Client: My target is the putative sulfurtransferase DsrE: MAKLGILLTLGPFQFENWETASNVANAALDKGHEVQMFFYLDGVYNPIKCQTFPDWSVLPKDRFAELVKKGANIIACGVCVNARGLEKGKDYIDGVTVGGLPDFAQIMSEVDSLVTL

The starting minibinder is: SKKIFTYGPLPDDIEGLANILEAAIEQLIESEEAKEEARERLKKILEDAEKESEEETKQKYIELMVDVLLN

How does it sit?

Consultant: Binder residues 3 to 7 form a strand that pairs with the target's backbone from Asp112 to Thr116. The following loop meets target Asn17, and the third helix lies across target Val24, Ala27, Ala28 and Lys31. All structures and effects here come from comparing computed predictions, not from measurements. Each mutant is judged against the reference, the best design so far.

Client: What happens with Phe5 to Leu plus Leu10 to Trp?

Consultant: Phe5 pairs its backbone with target Leu114 and Thr116, while loop residue Leu10 touches target Asn17 and Thr20. The mutant ranks about level, so the start remains the reference. Trp10 reaches target Val115 and Leu117, but binder Tyr7 and Gly8 lose backbone hydrogen bonds, perhaps cancelling any gain.

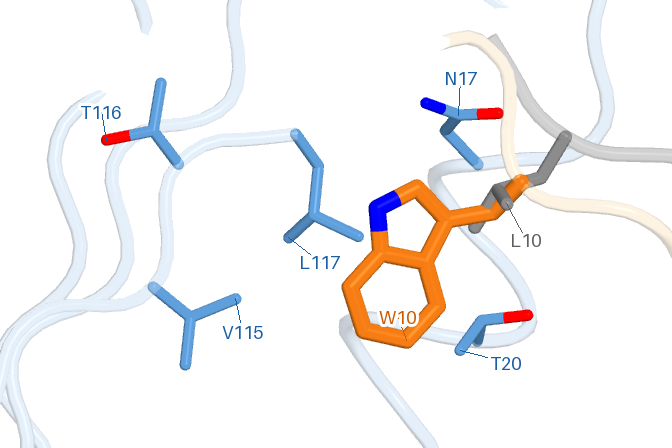
Leu10 to Trp, old side chain gray and new orange, with target Asn17, Thr20, Val115 and Leu117 in blue. Throughout, dashed lines are the polar contacts of just the one model drawn; the text goes by what most predictions agree on, which may be fewer bonds.

Client: And Lys2 to Pro with Ile4 to Gln?

Consultant: Lys2, just before the strand, hydrogen-bonds to the backbone of target Met108 and Val111; Ile4 rests on target Leu114. The pair is far superior by the score and becomes the reference. Pro2 sits against target Met108, Val111 and Ser113, and Gln4 still touches Leu114. Proline may steady the strand's entrance, though this mutant cannot apportion credit.

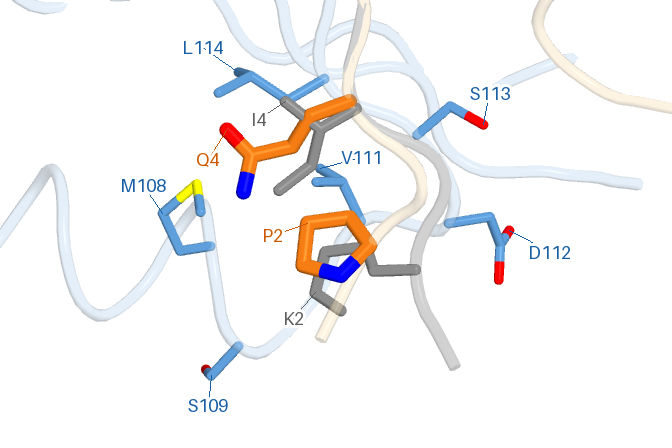
Lys2 to Pro and Ile4 to Gln, beside target Met108, Val111, Ser113 and Leu114.

Client: What about Leu10 to Ile?

Consultant: Leu10 touches target Asn17 and Thr20, and its backbone bonds to Glu16 and Asn17. The score is essentially unchanged, and leucine stays. Its isomer makes the same contacts, which probably explains the tie.

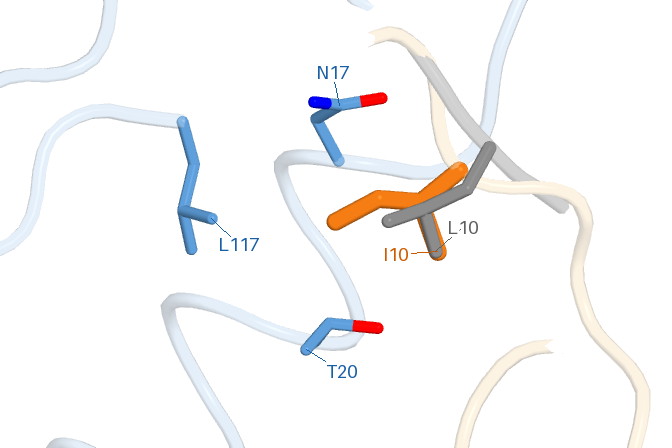
Leu10 to Ile, near target Asn17 and Thr20.

Client: Asp12 to Gln?

Consultant: Asp12, in the loop, lies against two acidic target residues, Glu16 and Glu19. The calculation has no real preference, so the reference stands. Gln12 touches only Glu16, suggesting that relieving charge repulsion is not enough.

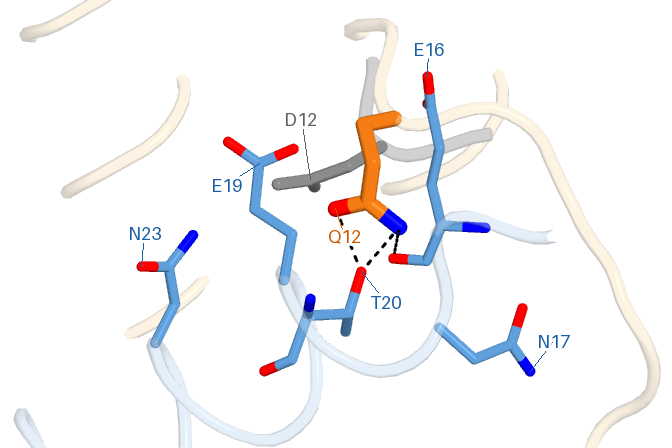
Asp12 to Gln, near target Glu16 and Glu19.

Client: How does Pro2 to Gly fare?

Consultant: The proline ring contacts target Met108, Val111 and Ser113. This change is predicted to weaken binding. Glycine only grazes target Val111 and Asp112, and probably gives up both packing and rigidity.

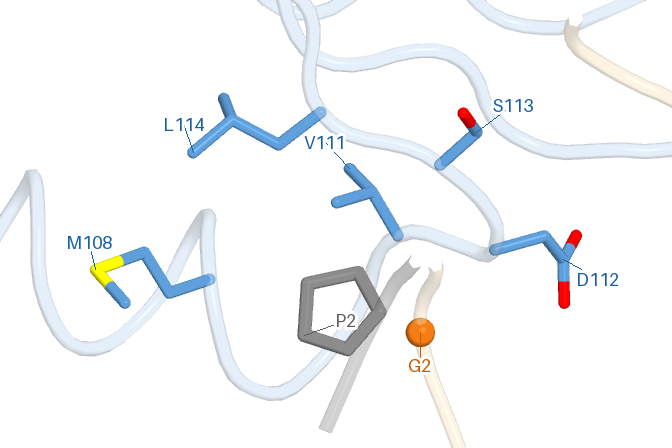
Pro2 to Gly, with target Met108, Val111 and Ser113.

Client: And Asp67 to Glu?

Consultant: Asp67, on the third helix, forms a salt bridge with target Lys31. The mutant ranks lower. The bridge disappears, as does binder Val66's contact with that lysine. The charge is the same, so the longer side chain seems to misplace it.

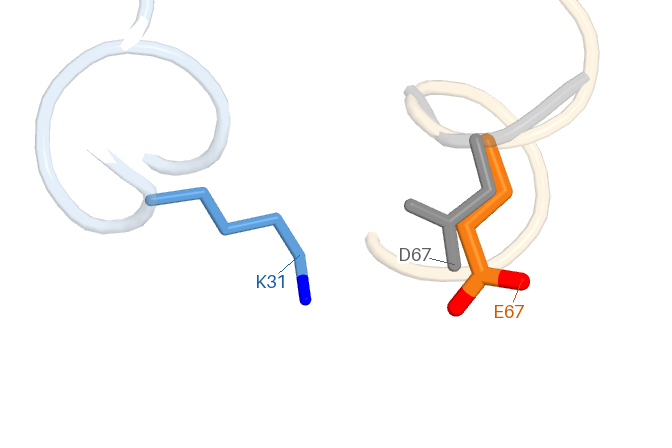
Asp67 to Glu, beside target Lys31.

Client: What of Gly8 to His together with Leu70 to Gln?

Consultant: Gly8's backbone bonds to target Asn17, and Leu70, late in the third helix, nestles against target Ala2, Leu4 and His33. The calculation strongly disfavors the pair. The binder's placement is too uncertain to read contacts from. Crowding in the loop or lost hydrophobic packing could each contribute.

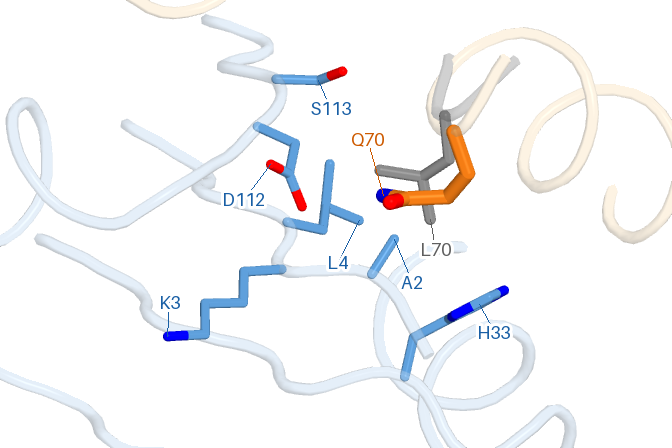
Leu70 to Gln, with target Ala2, Leu4 and His33.

Client: Leu10 to Val?

Consultant: Leu10 still rests on target Asn17 and Thr20. Valine is predicted to strengthen binding and enters the reference. It keeps both contacts, although the backbone bond to target Glu16 goes and binder Pro9 leaves target Leu10. The contacts don't explain the gain; since isoleucine ties, smaller size may matter more than branching.

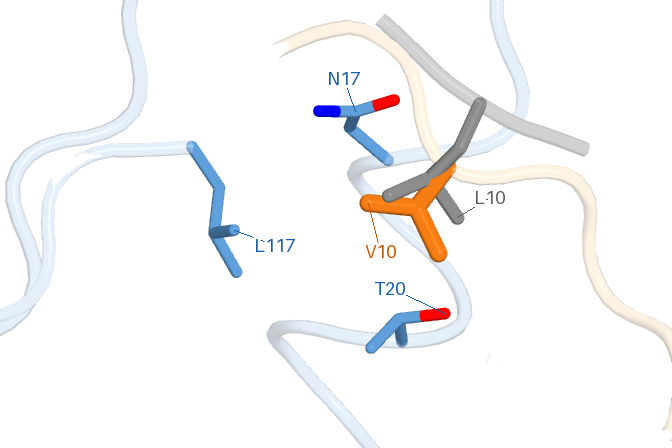
Leu10 to Val, near target Asn17 and Thr20.

Client: What does Pro2 to Thr do?

Consultant: It removes the ring lying against target Met108, Val111 and Ser113. The result is inferior by the score. Threonine hydrogen-bonds to the backbone of Met108 and Val111, as lysine does, so proline's shape appears more valuable than those bonds.

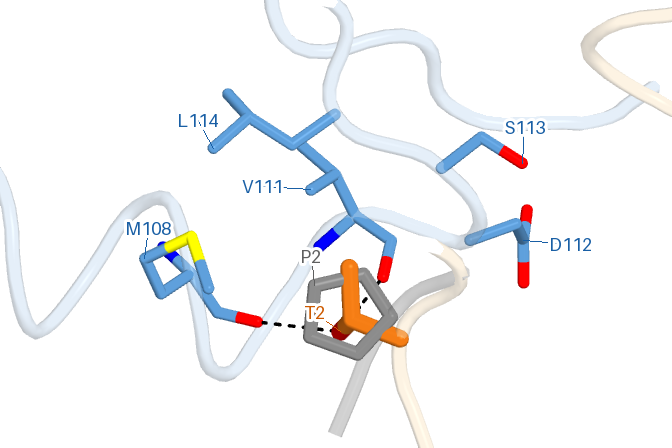
Pro2 to Thr, with target Met108, Val111 and Ser113.

Client: And Val66 to Met?

Consultant: Val66, on the third helix, sits among target Val24, Ala27, Ala28 and Lys31. The mutant ranks far lower. Met66 loses Val24, and binder Glu63 and Asp67 both lose their hold on Lys31. The longer side chain probably fits poorly between the helices and disturbs its neighbors.

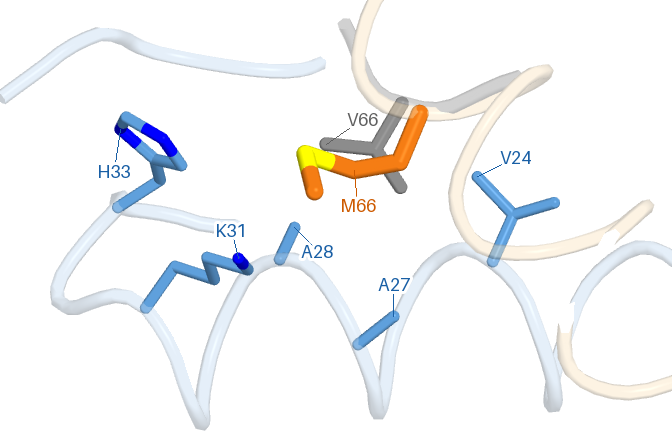
Val66 to Met, among target Val24, Ala27, Ala28 and Lys31.

Client: How about Pro9 to Trp with Leu69 to Phe?

Consultant: Loop residue Pro9 touches target Phe15, and helical Leu69 touches target Leu4 and Val115. Together the changes are predicted to diminish binding. Trp9 keeps Phe15, while Phe69 trades Leu4 for target Val24. Either bulky ring could be responsible.

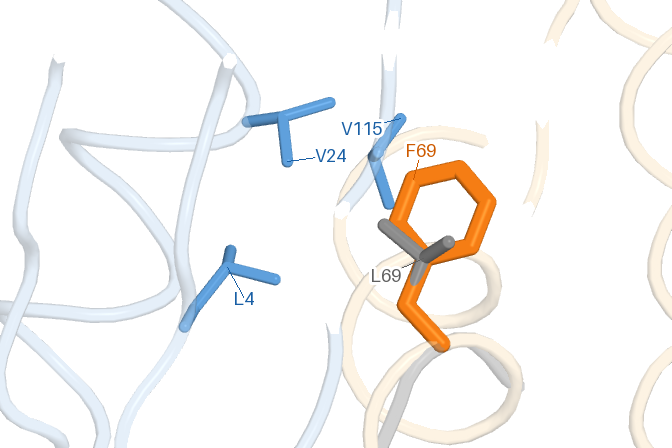
Leu69 to Phe, with target Leu4, Val24 and Val115.

Client: Gln4 to Thr?

Consultant: Gln4, in the strand, only brushes target Met108 and Leu114. Threonine is disfavored by the calculation. It retains a faint contact with Leu114, and binder Val10 loses target Thr20, but these shifts offer no clear cause.

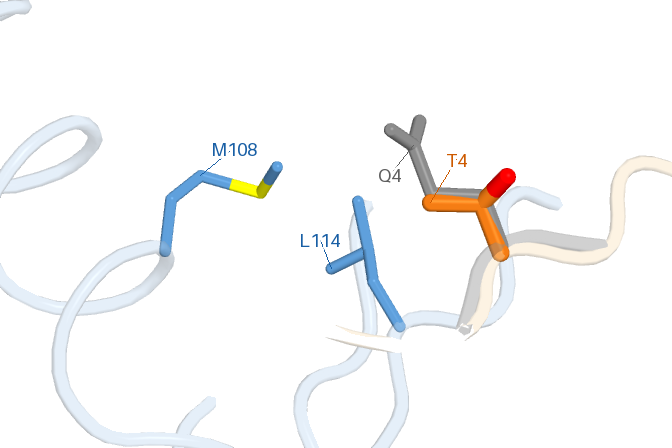
Gln4 to Thr, beside target Met108 and Leu114.

Client: What about Phe5 to Tyr?

Consultant: Phe5 makes backbone bonds to target Leu114 and Thr116. Tyrosine is far inferior by the score. Those bonds persist, and binder Asp12 nears the like-charged target Glu16, which hardly explains so large a drop. The added hydroxyl may be poorly accommodated.

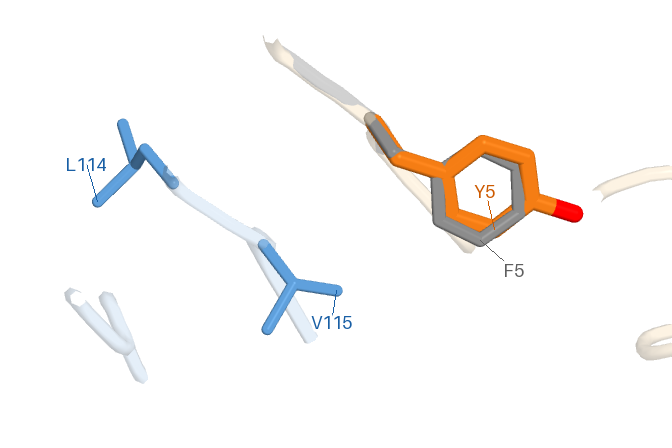
Phe5 to Tyr, near target Leu114 and Val115.

Client: And Lys3 to Trp?

Consultant: Lys3 pairs its backbone with target Asp112 and Leu114 and leans on Ser113. The change is predicted to weaken binding greatly. Trp3 keeps only the Leu114 pairing, so its bulk may pry this end of the strand away.

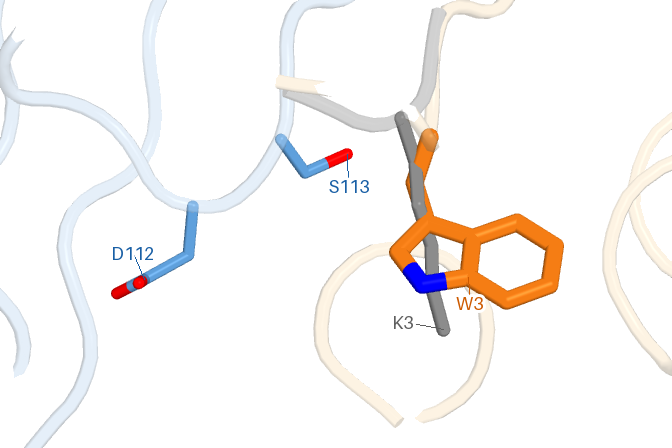
Lys3 to Trp, beside target Asp112 and Ser113.

Client: What happens with Gly8 to Tyr?

Consultant: Gly8 opens the loop with its backbone bond to target Asn17. The mutant ranks lower. Tyr8 merely skims target Leu10 and Asn17, and binder Val10 also loses its Asn17 bond, although binder Tyr7 gains packing. A large side chain here seems to reshape the loop.

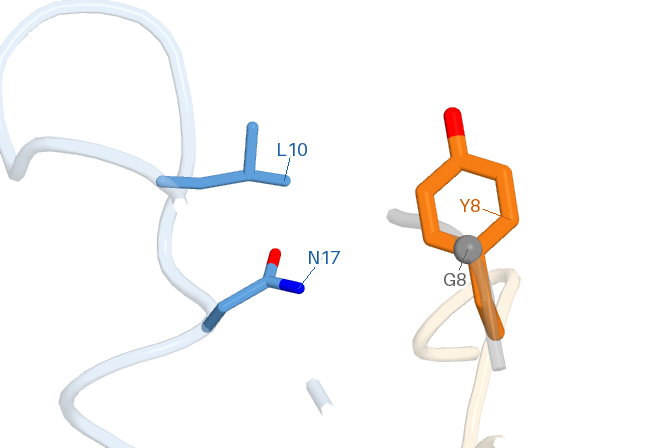
Gly8 to Tyr, near target Leu10 and Asn17.

Client: Pro9 to Trp combined with Asp12 to Lys?

Consultant: Pro9 meets target Phe15, and Asp12 meets target Glu16 and Glu19. The calculation disfavors the combination. Trp9 retains Phe15, and Lys12 gains a salt bridge to Glu19. Both mutants carrying Trp9 rank lower, which casts suspicion on it, but neither isolates it.

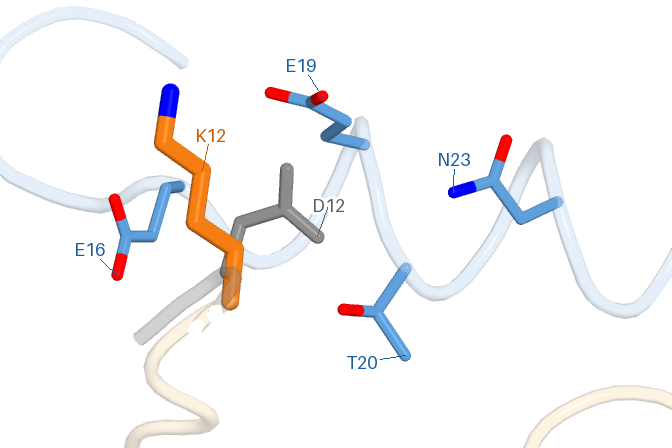
Asp12 to Lys, with target Glu16 and Glu19.

Client: How about Gln4 to Ile plus Tyr7 to Glu?

Consultant: Gln4 lightly touches target Met108 and Leu114, and Tyr7 pairs its backbone with target Thr116. The mutant is inferior by the score. Both new residues preserve those contacts, leaving the cause unclear, though glutamate generally suits a strand less well than tyrosine.

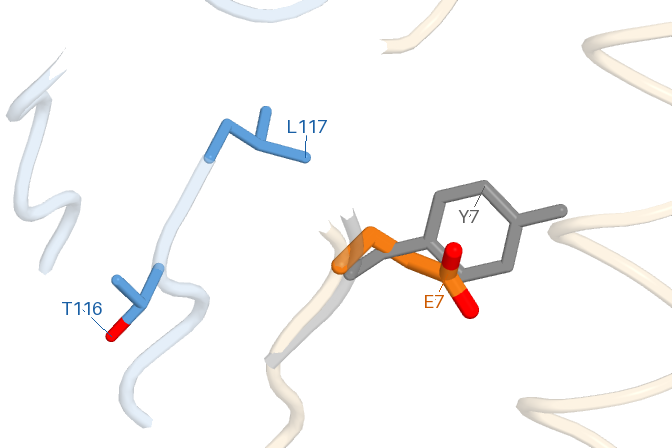
Tyr7 to Glu, beside target Thr116 and Leu117.

Client: And Asp12 to His?

Consultant: Asp12 bonds through its backbone to target Glu16 and holds its negative charge near target Glu19. Histidine is predicted to boost binding and joins the reference. It keeps the backbone bond and adds hydrogen bonds and packing with target Thr20 and Asn23, while binder Leu17 also reaches Thr20. Given glutamine's tie, these new contacts probably matter more than removing the charge.

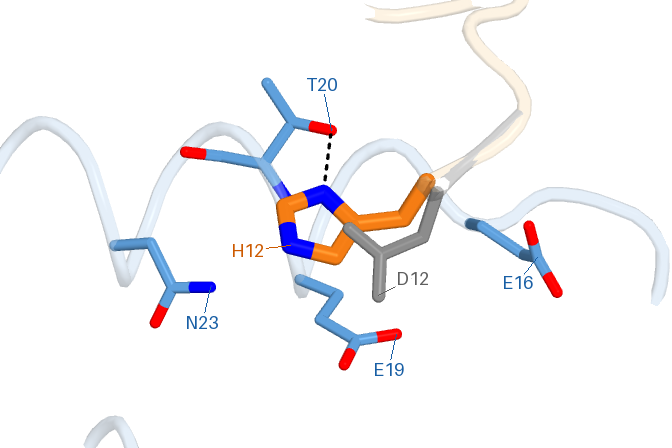
Asp12 to His, with target Glu16, Glu19, Thr20 and Asn23.

Client: Which design ranks highest overall?

Consultant: The one carrying Pro2, Gln4, Val10 and His12, which ranks far above the start and has a confidently predicted interface: SPKQFTYGPVPHDIEGLANILEAAIEQLIESEEAKEEARERLKKILEDAEKESEEETKQKYIELMVDVLLN

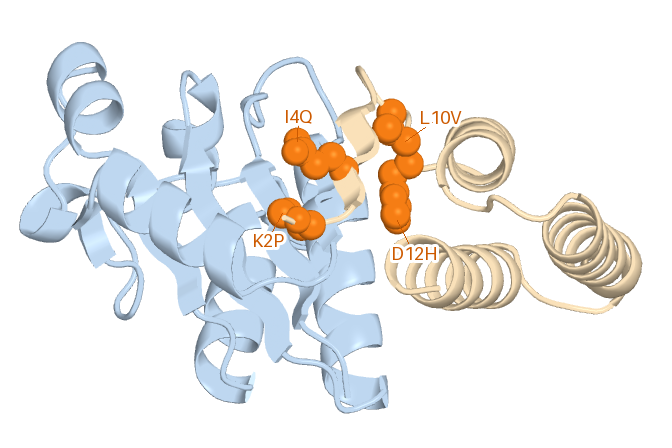
The final complex, target pale blue and binder pale orange, with side chains that differ from the start as orange spheres.

Client: So what does this target want from a binder?

Consultant: The predictions favor a strand paired with target Asp112, Leu114 and Thr116 through binder Lys3, Phe5 and Tyr7, with a rigid proline at position 2 and glutamine over threonine at 4. In the binder's loop, they favor glycine at 8, compact valine at 10, and histidine at 12 to hydrogen-bond with target Thr20 and Asn23. On its third helix, they favor small, hydrophobic Val66 and short, acidic Asp67 facing target Lys31. Binder Pro9, Leu69 and Leu70 supply nonpolar packing, though they are only altered in paired changes.

They disfavor bulky replacements at binder positions 3, 8 and 66, glycine or threonine at 2, tyrosine at 5 and a longer acid at 67.